# Minibinder substitutions against a Mycobacteriaceae methyltransferase

Target methyltransferase: MFRSRRHHILIEAGTYKGETTAFFAQHAEHVYSVELHQELFAAAEKRFAAQSNVTLIHGDSLIEIPKLVANCQGDPPLVFLDGHFSGMGTAEGIEMEPAESTLRKLTDVAPPGTTIVIDDLRLFGSGLAGFPQLDTITAAARTAFPRAVIRTGLDSIVIEVASEG

Starting minibinder: NDEEDERAIALARQMRAAFRAGDRAAYNDLFEQFKDVVLSPDTDEKLESIYEKVKARRDAEGTEEAEEFAEFVRLAQIAMRIEYGN

This is the structural model for those sequences.
Amino acid sequence: MFRSRRHHILIEAGTYKGETTAFFAQHAEHVYSVELHQELFAAAEKRFAAQSNVTLIHGDSLIEIPKLVANCQGDPPLVFLDGHFSGMGTAEGIEMEPAESTLRKLTDVAPPGTTIVIDDLRLFGSGLAGFPQLDTITAAARTAFPRAVIRTGLDSIVIEVASEG
Amino acid sequence: NDEEDERAIALARQMRAAFRAGDRAAYNDLFEQFKDVVLSPDTDEKLESIYEKVKARRDAEGTEEAEEFAEFVRLAQIAMRIEYGN
């Protein structure tokens, strides 16, 4: 039985080299991908120049992701927070937990039906910067979205933002 | 079961080859077959079982190719959430 697509839009925190971006562009109708570092952004622009369903944004994911999600009212997106965002895009000392900070910012803007994926779960609790204990990030998810369905597995946390009625 | 898991893993290998070749039609057909194998009341358990087998093989082989395949399998399962959520 064929099912309708659950999400038309994917929003990715951290383009990095663009491998994940390219993969998701094959599944989503449109991909927005945010990259902080100029050199990585410039390379990604070149890589995706002919890909009309990919929009690259040079900016801070902590600022840009909530703006993008806020514009998806009525068309809830899939938000993908990959391991490169959590570990490599982290502002040291000041922004120790970028995934947790993003969740907090999404509380007020994520429409019901939004899916949030926090990837590379095995790195949480490893001692790497930007990867706090697993209990910390799961508690943050439950605090940000107390009525959401939250699952762990496949090396990720999946948050399905609930409708309130 | 183990036979369905092996079929899903074999499909995932073909999906990766089609993706790398830029063959969108082949990729889409294979992804539909992959969905047919894994979608059930037990989908979450089945996906986890498949991923655990792939990770075990990655660890035993220790090659970059095995690492890349394990990552591809994980991404394919995330793609299920884009296209099929419940």

All structures and binding outcomes here were computed, not measured.

## The binder's C-terminus and helix 4

The first candidate combined I82→E and Y84→R and was a far poorer predicted binder than the reference (the best design so far, initially the starting one). Binder I82, near the end of helix 4, had rested against target L10 and H27 and made backbone hydrogen bonds with target R6 and H7. Binder Y84, in the tail, had leaned on target R3. The candidate could not be placed reliably, so its contacts were unknown. A charge at the packed position 82 was plausibly costly, but neither substitution was tested alone.

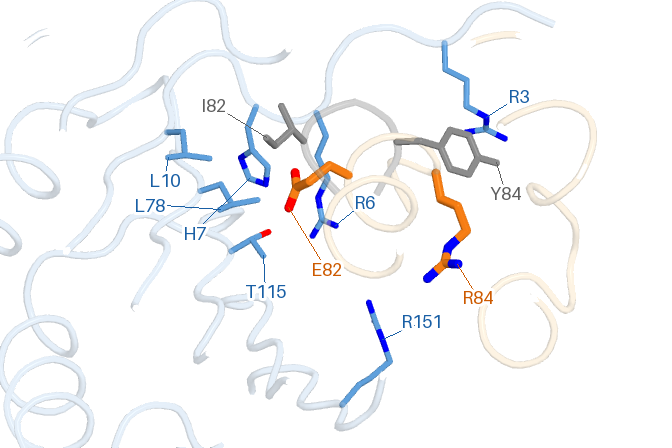
I82→E and Y84→R overlaid on the earlier pose near target R3, R6, H7 and L10, with old side chains gray, new ones orange and target residues blue. Here and below, any dashes link polar atoms that lie close in one sampled model; the discussion ignores those that don't recur across predictions.

With A76→M in helix 4 and N86→G at the C-terminus, computed binding stayed about level. Methionine, like alanine, only grazed target F23, and glycine gave up faint contacts with target R3 and E160. Both positions appeared peripheral, and the reference was kept.

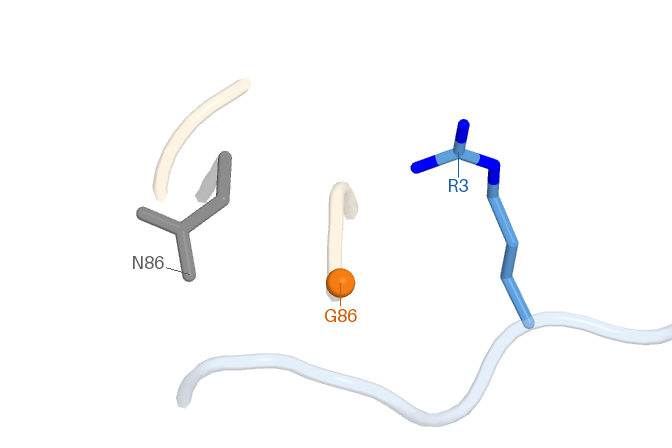
N86→G near target R3, with the old binder overlaid on the new pose.

G85→Q, in the tail, made no appreciable difference to predicted binding. Glycine had brushed target R6, whereas glutamine hydrogen-bonded to target S4. Such a bond on a loop may do little more than replace one to water.

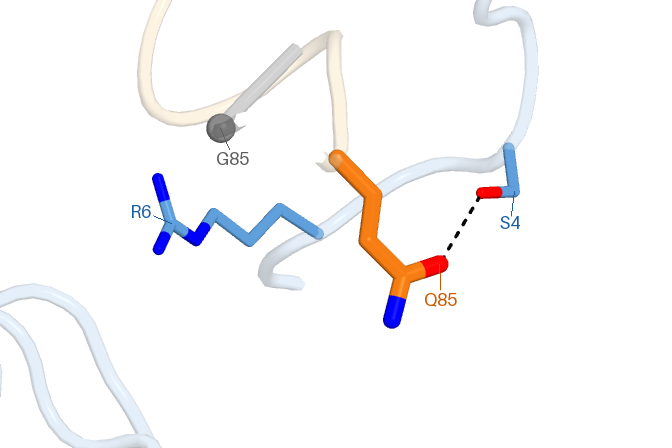
G85→Q beside target S4 and R6.

A76→M alone was predicted neither to stabilize nor to destabilize the complex. This time methionine settled against target F23, which alanine had scarcely reached, but the added nonpolar contact brought no evident benefit.

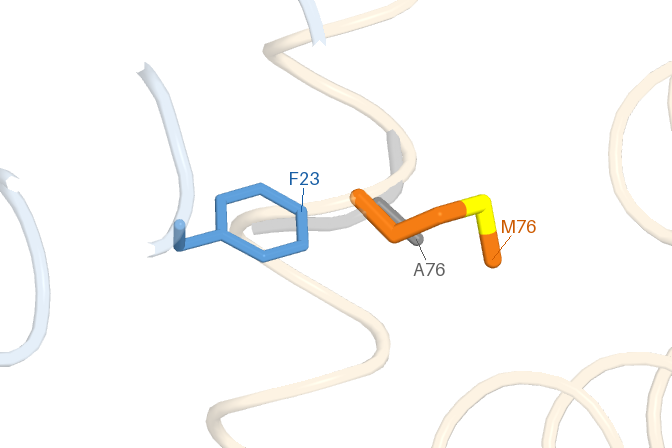
A76→M beside target F23.

G85→N gave a comparable predicted binder. Asparagine lay against target R6, firming up the glycine's marginal contact. As with glutamine, a polar side chain here seemed to add little, and the starting design remained the reference.

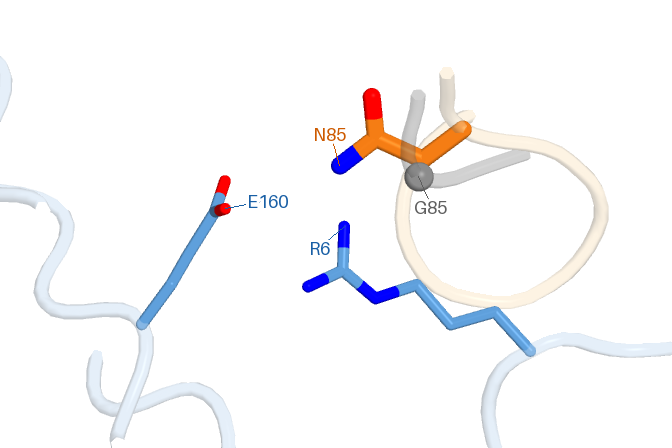
G85→N with target R6 and E160.

## Helix 3 and the target's L154 loop

Y51→E, in helix 3, sent computed binding sharply up. Tyrosine had lain against target L154 and D155. Glutamate sat against target G153 and L154 and hydrogen-bonded to the L154 backbone. A carboxylate is a good partner for a loop's exposed backbone NH, and removing the bulky ring may also have let the surfaces fit together better.

Elsewhere, binder R58 and R74 gained salt bridges to target D155, and binder I78 reached target L78. These gains apparently outweighed the lost contacts of binder E48 and Q77 with target L154, and of binder R24 with target Q26. This candidate became the reference, carrying E51 forward.

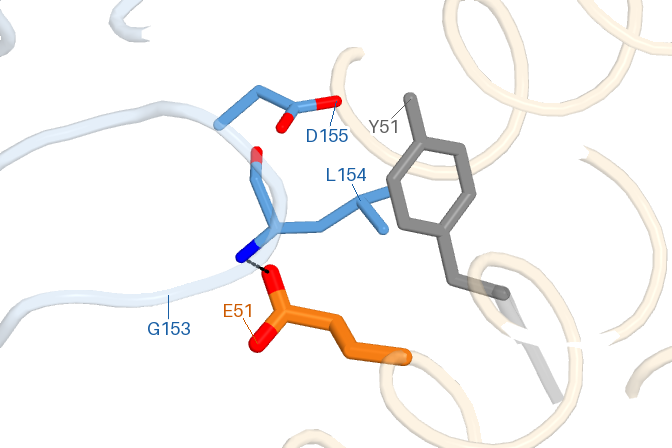
Y51→E with target G153, L154 and D155.

## Around the target's F23–H27 helix

Pairing F19→V in helix 1 with E83→I at the end of helix 4 produced a poorer predicted binder. Binder F19 had covered target A22, F23 and Q26, while the smaller valine only skimmed Q26. Isoleucine traded the glutamate's hydrogen bond to target H27 for packing against target R5, F24 and L78 and a backbone hydrogen bond with R6. The binder also shifted, and its D44 lost a salt bridge to target R151. Either substitution could have been responsible.

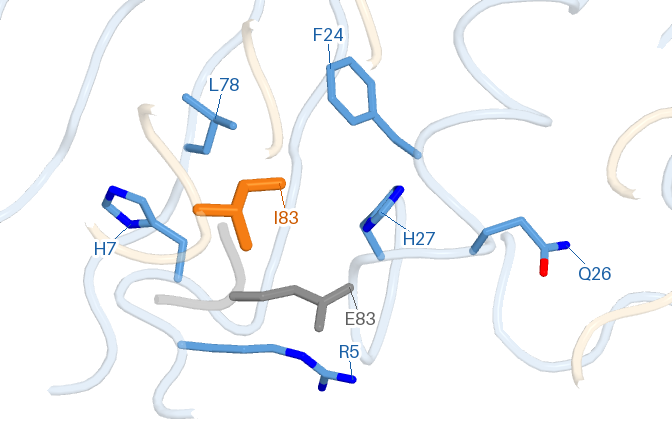
E83→I among target R5, F24, H27 and L78.

A76→E was predicted to destabilize the complex. Glutamate pressed against target F23, where alanine had made only glancing contact. Since methionine had been tolerated here in the starting design, the likely problem was charge rather than size: an aromatic face offers a carboxylate little in return for displaced water.

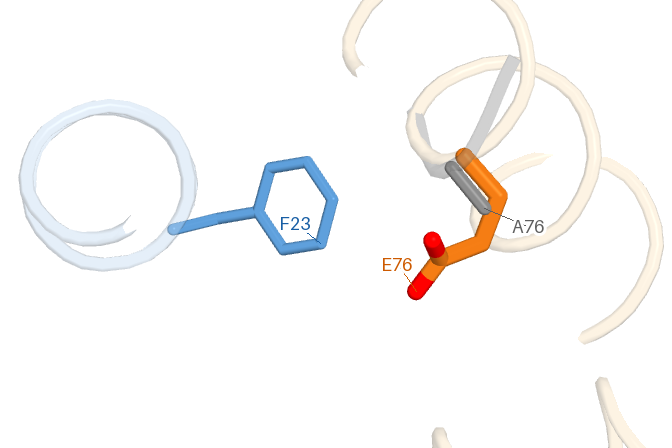
A76→E beside target F23.

## The target's D119 and the binder's tail

E71→H in helix 4, together with G85→P in the tail, gave a better predicted binder. Binder E71 had no persistent contact in the reference, though it had sat near the similarly charged target D119 in the starting design. Histidine removed that negative charge and hydrogen-bonded to D119. Proline, like glycine, only brushed target S4 and R6, but may have stiffened the tail. The contacts pointed toward histidine, although the two effects were not separated. Both substitutions joined E51 in the new reference.

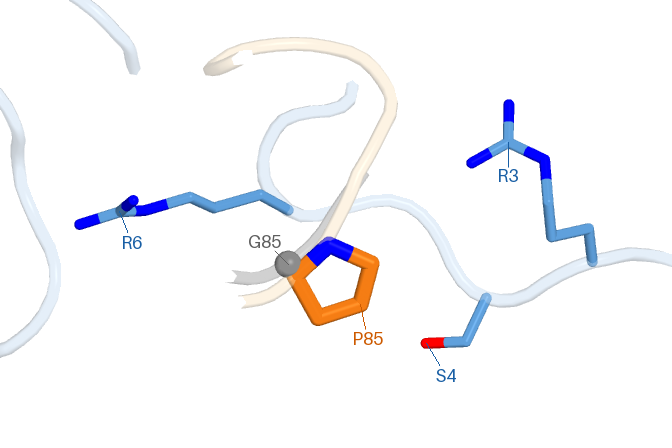
G85→P near target R3, S4 and R6.

After R74→K in helix 4, computed binding was essentially unchanged. Lysine kept the arginine's contact with target L154 and added a salt bridge to target D119. Either positive side chain seemed acceptable, and the reference retained arginine.

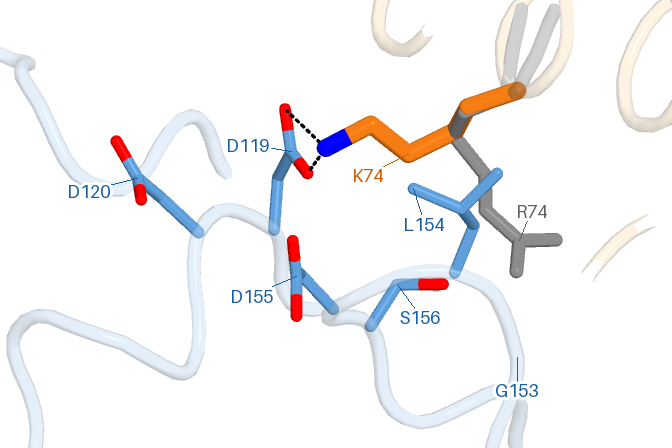
R74→K with target D119, L154 and D155.

## The target's aromatic patch and its borders

Computed binding fell steeply with F19→M and F72→I. In the reference, both binder rings, from helices 1 and 4, had met target F23. Methionine kept that contact but lost target A22 and Q26, and isoleucine made no lasting contact at all. Hydrophobicity alone appeared insufficient, with broad aromatic rings probably covering this surface better, though the loss could not be assigned to either position.

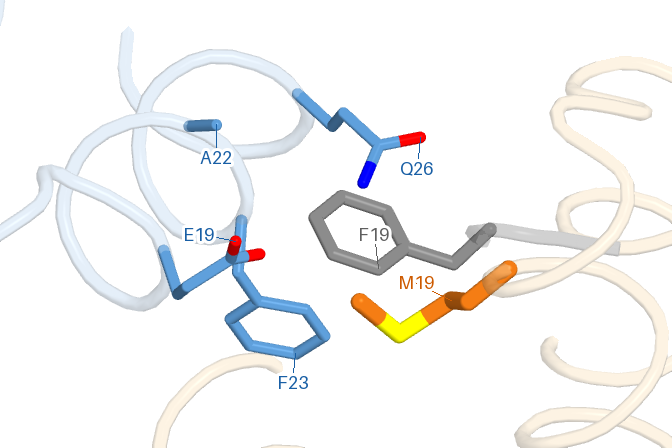
F19→M facing target A22, F23 and Q26.

The candidate carrying K35→L in helix 2 and E83→M was a poorer predicted binder. Leucine reached target R3, whereas lysine had lacked a regular partner. Binder E83 had formed a salt bridge with target R5, a hydrogen bond to H27 and a backbone hydrogen bond to R3. Methionine replaced these with packing against target F24, H27, A28 and L78 and a backbone bond to R6. The nonpolar contacts may not have repaid the loss of an acid beside this arginine-rich stretch of the target.

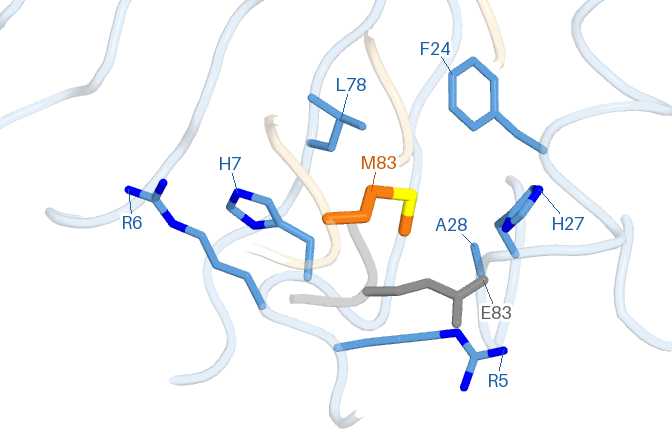
E83→M among target R5, R6, F24, H27, A28 and L78.

Combining S49→R in helix 3 with E83→M also lowered computed binding. Neither serine nor arginine at binder position 49 engaged the target consistently. Methionine again lay against target F24, H27, A28 and L78, without the R5 salt bridge or its own hydrogen bond to H27. The repeated decline with a different companion substitution made E83→M the likelier cause.

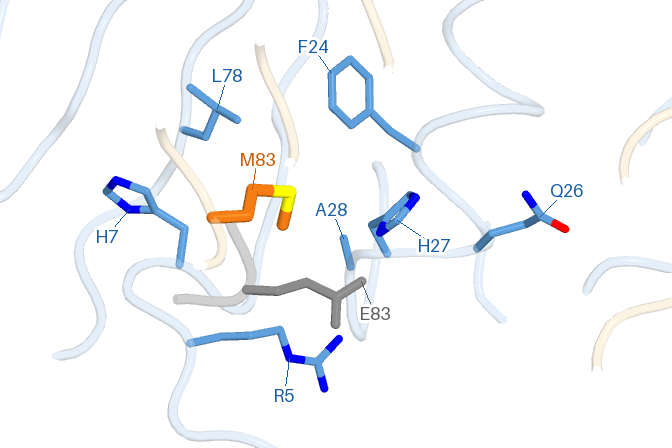
E83→M with target R5, H7, F24, H27 and L78.

I78→Y, in helix 4, left predicted binding about where it was. Isoleucine had nestled against target F24, L78 and F80. Tyrosine kept target F24 and F80, extended to V117 and hydrogen-bonded to D119 and S156. The site evidently had room for a ring, but the cost of taking a hydroxyl out of water may have offset the new bonds.

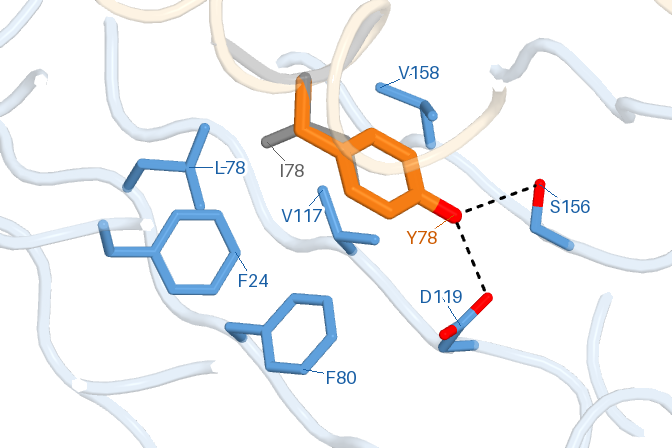
I78→Y among target F24, F80, V117, D119 and S156.

Y27→Q in helix 2 and E67→A in helix 4 were together predicted to destabilize the complex severely. Binder Y27 had rested on target F23 and H27 and hydrogen-bonded to H27, while glutamine merely grazed target E19. Alanine still touched target R122 but could not replace the glutamate's salt bridge to it. The binder moved, and its F19 lost target A22 and Q26. Removing the aromatic anchor, the charge pair or both could have explained the drop.

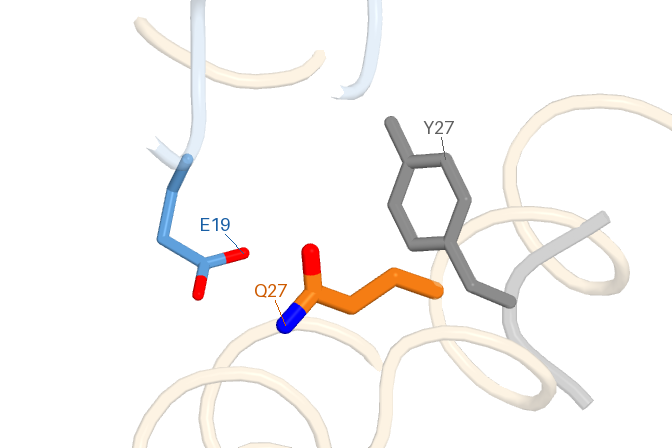
Y27→Q near target E19, with the old binder overlaid on the new pose.

Computed binding went down with H71→F and E83→L, both in helix 4. Phenylalanine lay against target L121 and could not supply the histidine's hydrogen bond to target D119. Leucine contacted target H7, H27 and L78 but lost the glutamate's polar bonds to R3, R5 and H27, and the binder changed position. Both substitutions exchanged polar pairing for nonpolar contact, so either may have contributed.

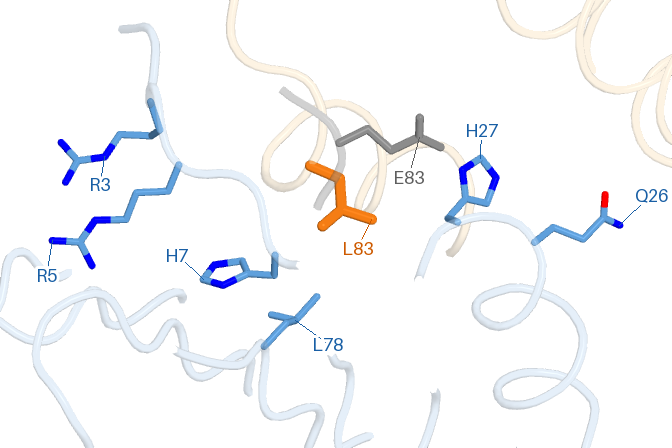
E83→L with target R3, R5, H7, H27 and L78.

I78→V yielded a predicted binder on a par with the reference and was not adopted. Valine kept target F24 and L78 and exchanged F80 for V117. Along with the tyrosine result, this suggested that the site accepted hydrophobic side chains of quite different sizes.

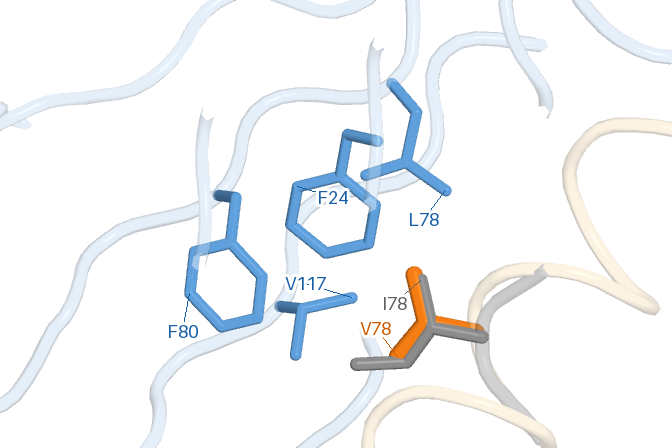
I78→V among target F24, L78, F80 and V117.

## The interface as a whole

The best design carried Y51→E, E71→H and G85→P. It was a far better predicted binder than the start, and its interface was modelled with confidence.

Final minibinder: NDEEDERAIALARQMRAAFRAGDRAAYNDLFEQFKDVVLSPDTDEKLESIEEKVKARRDAEGTEEAEEFAHFVRLAQIAMRIEYPN

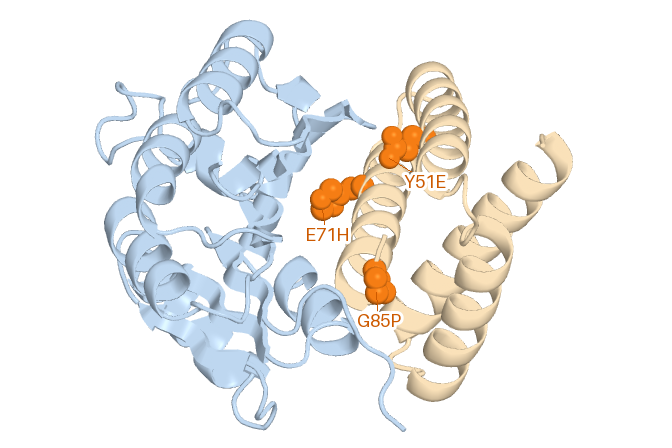
The final complex, with the target pale blue, the binder pale orange and the side chains from Y51→E, E71→H and G85→P as orange spheres.

The predictions favored a hydrophobic center over target F23, F24 and H27, supplied by binder aromatics F19, Y27, F31 and F72 and by L75, I78, A79 and I82 along helix 4. Of these, F31, L75 and A79 were never varied, while position 78 accepted valine or tyrosine.

Around that center, they favored matched polar groups. The clearest case was glutamate at binder position 51, bonded to the target's L154 backbone. Paired substitutions gave less direct support for binder H71 facing target D119 (introduced with P85), binder E83 facing target R5 and H27, and binder E67 facing target R122.

They disfavored an acid at binder position 76, along with candidates that replaced the rings at 19, 27 or 72, put charges at 82 and 84 together, or made 83 hydrophobic. Added contacts from binder K74, M76, Y78, Q85 or N85 left computed binding about level, so a new contact did not by itself make a better predicted binder.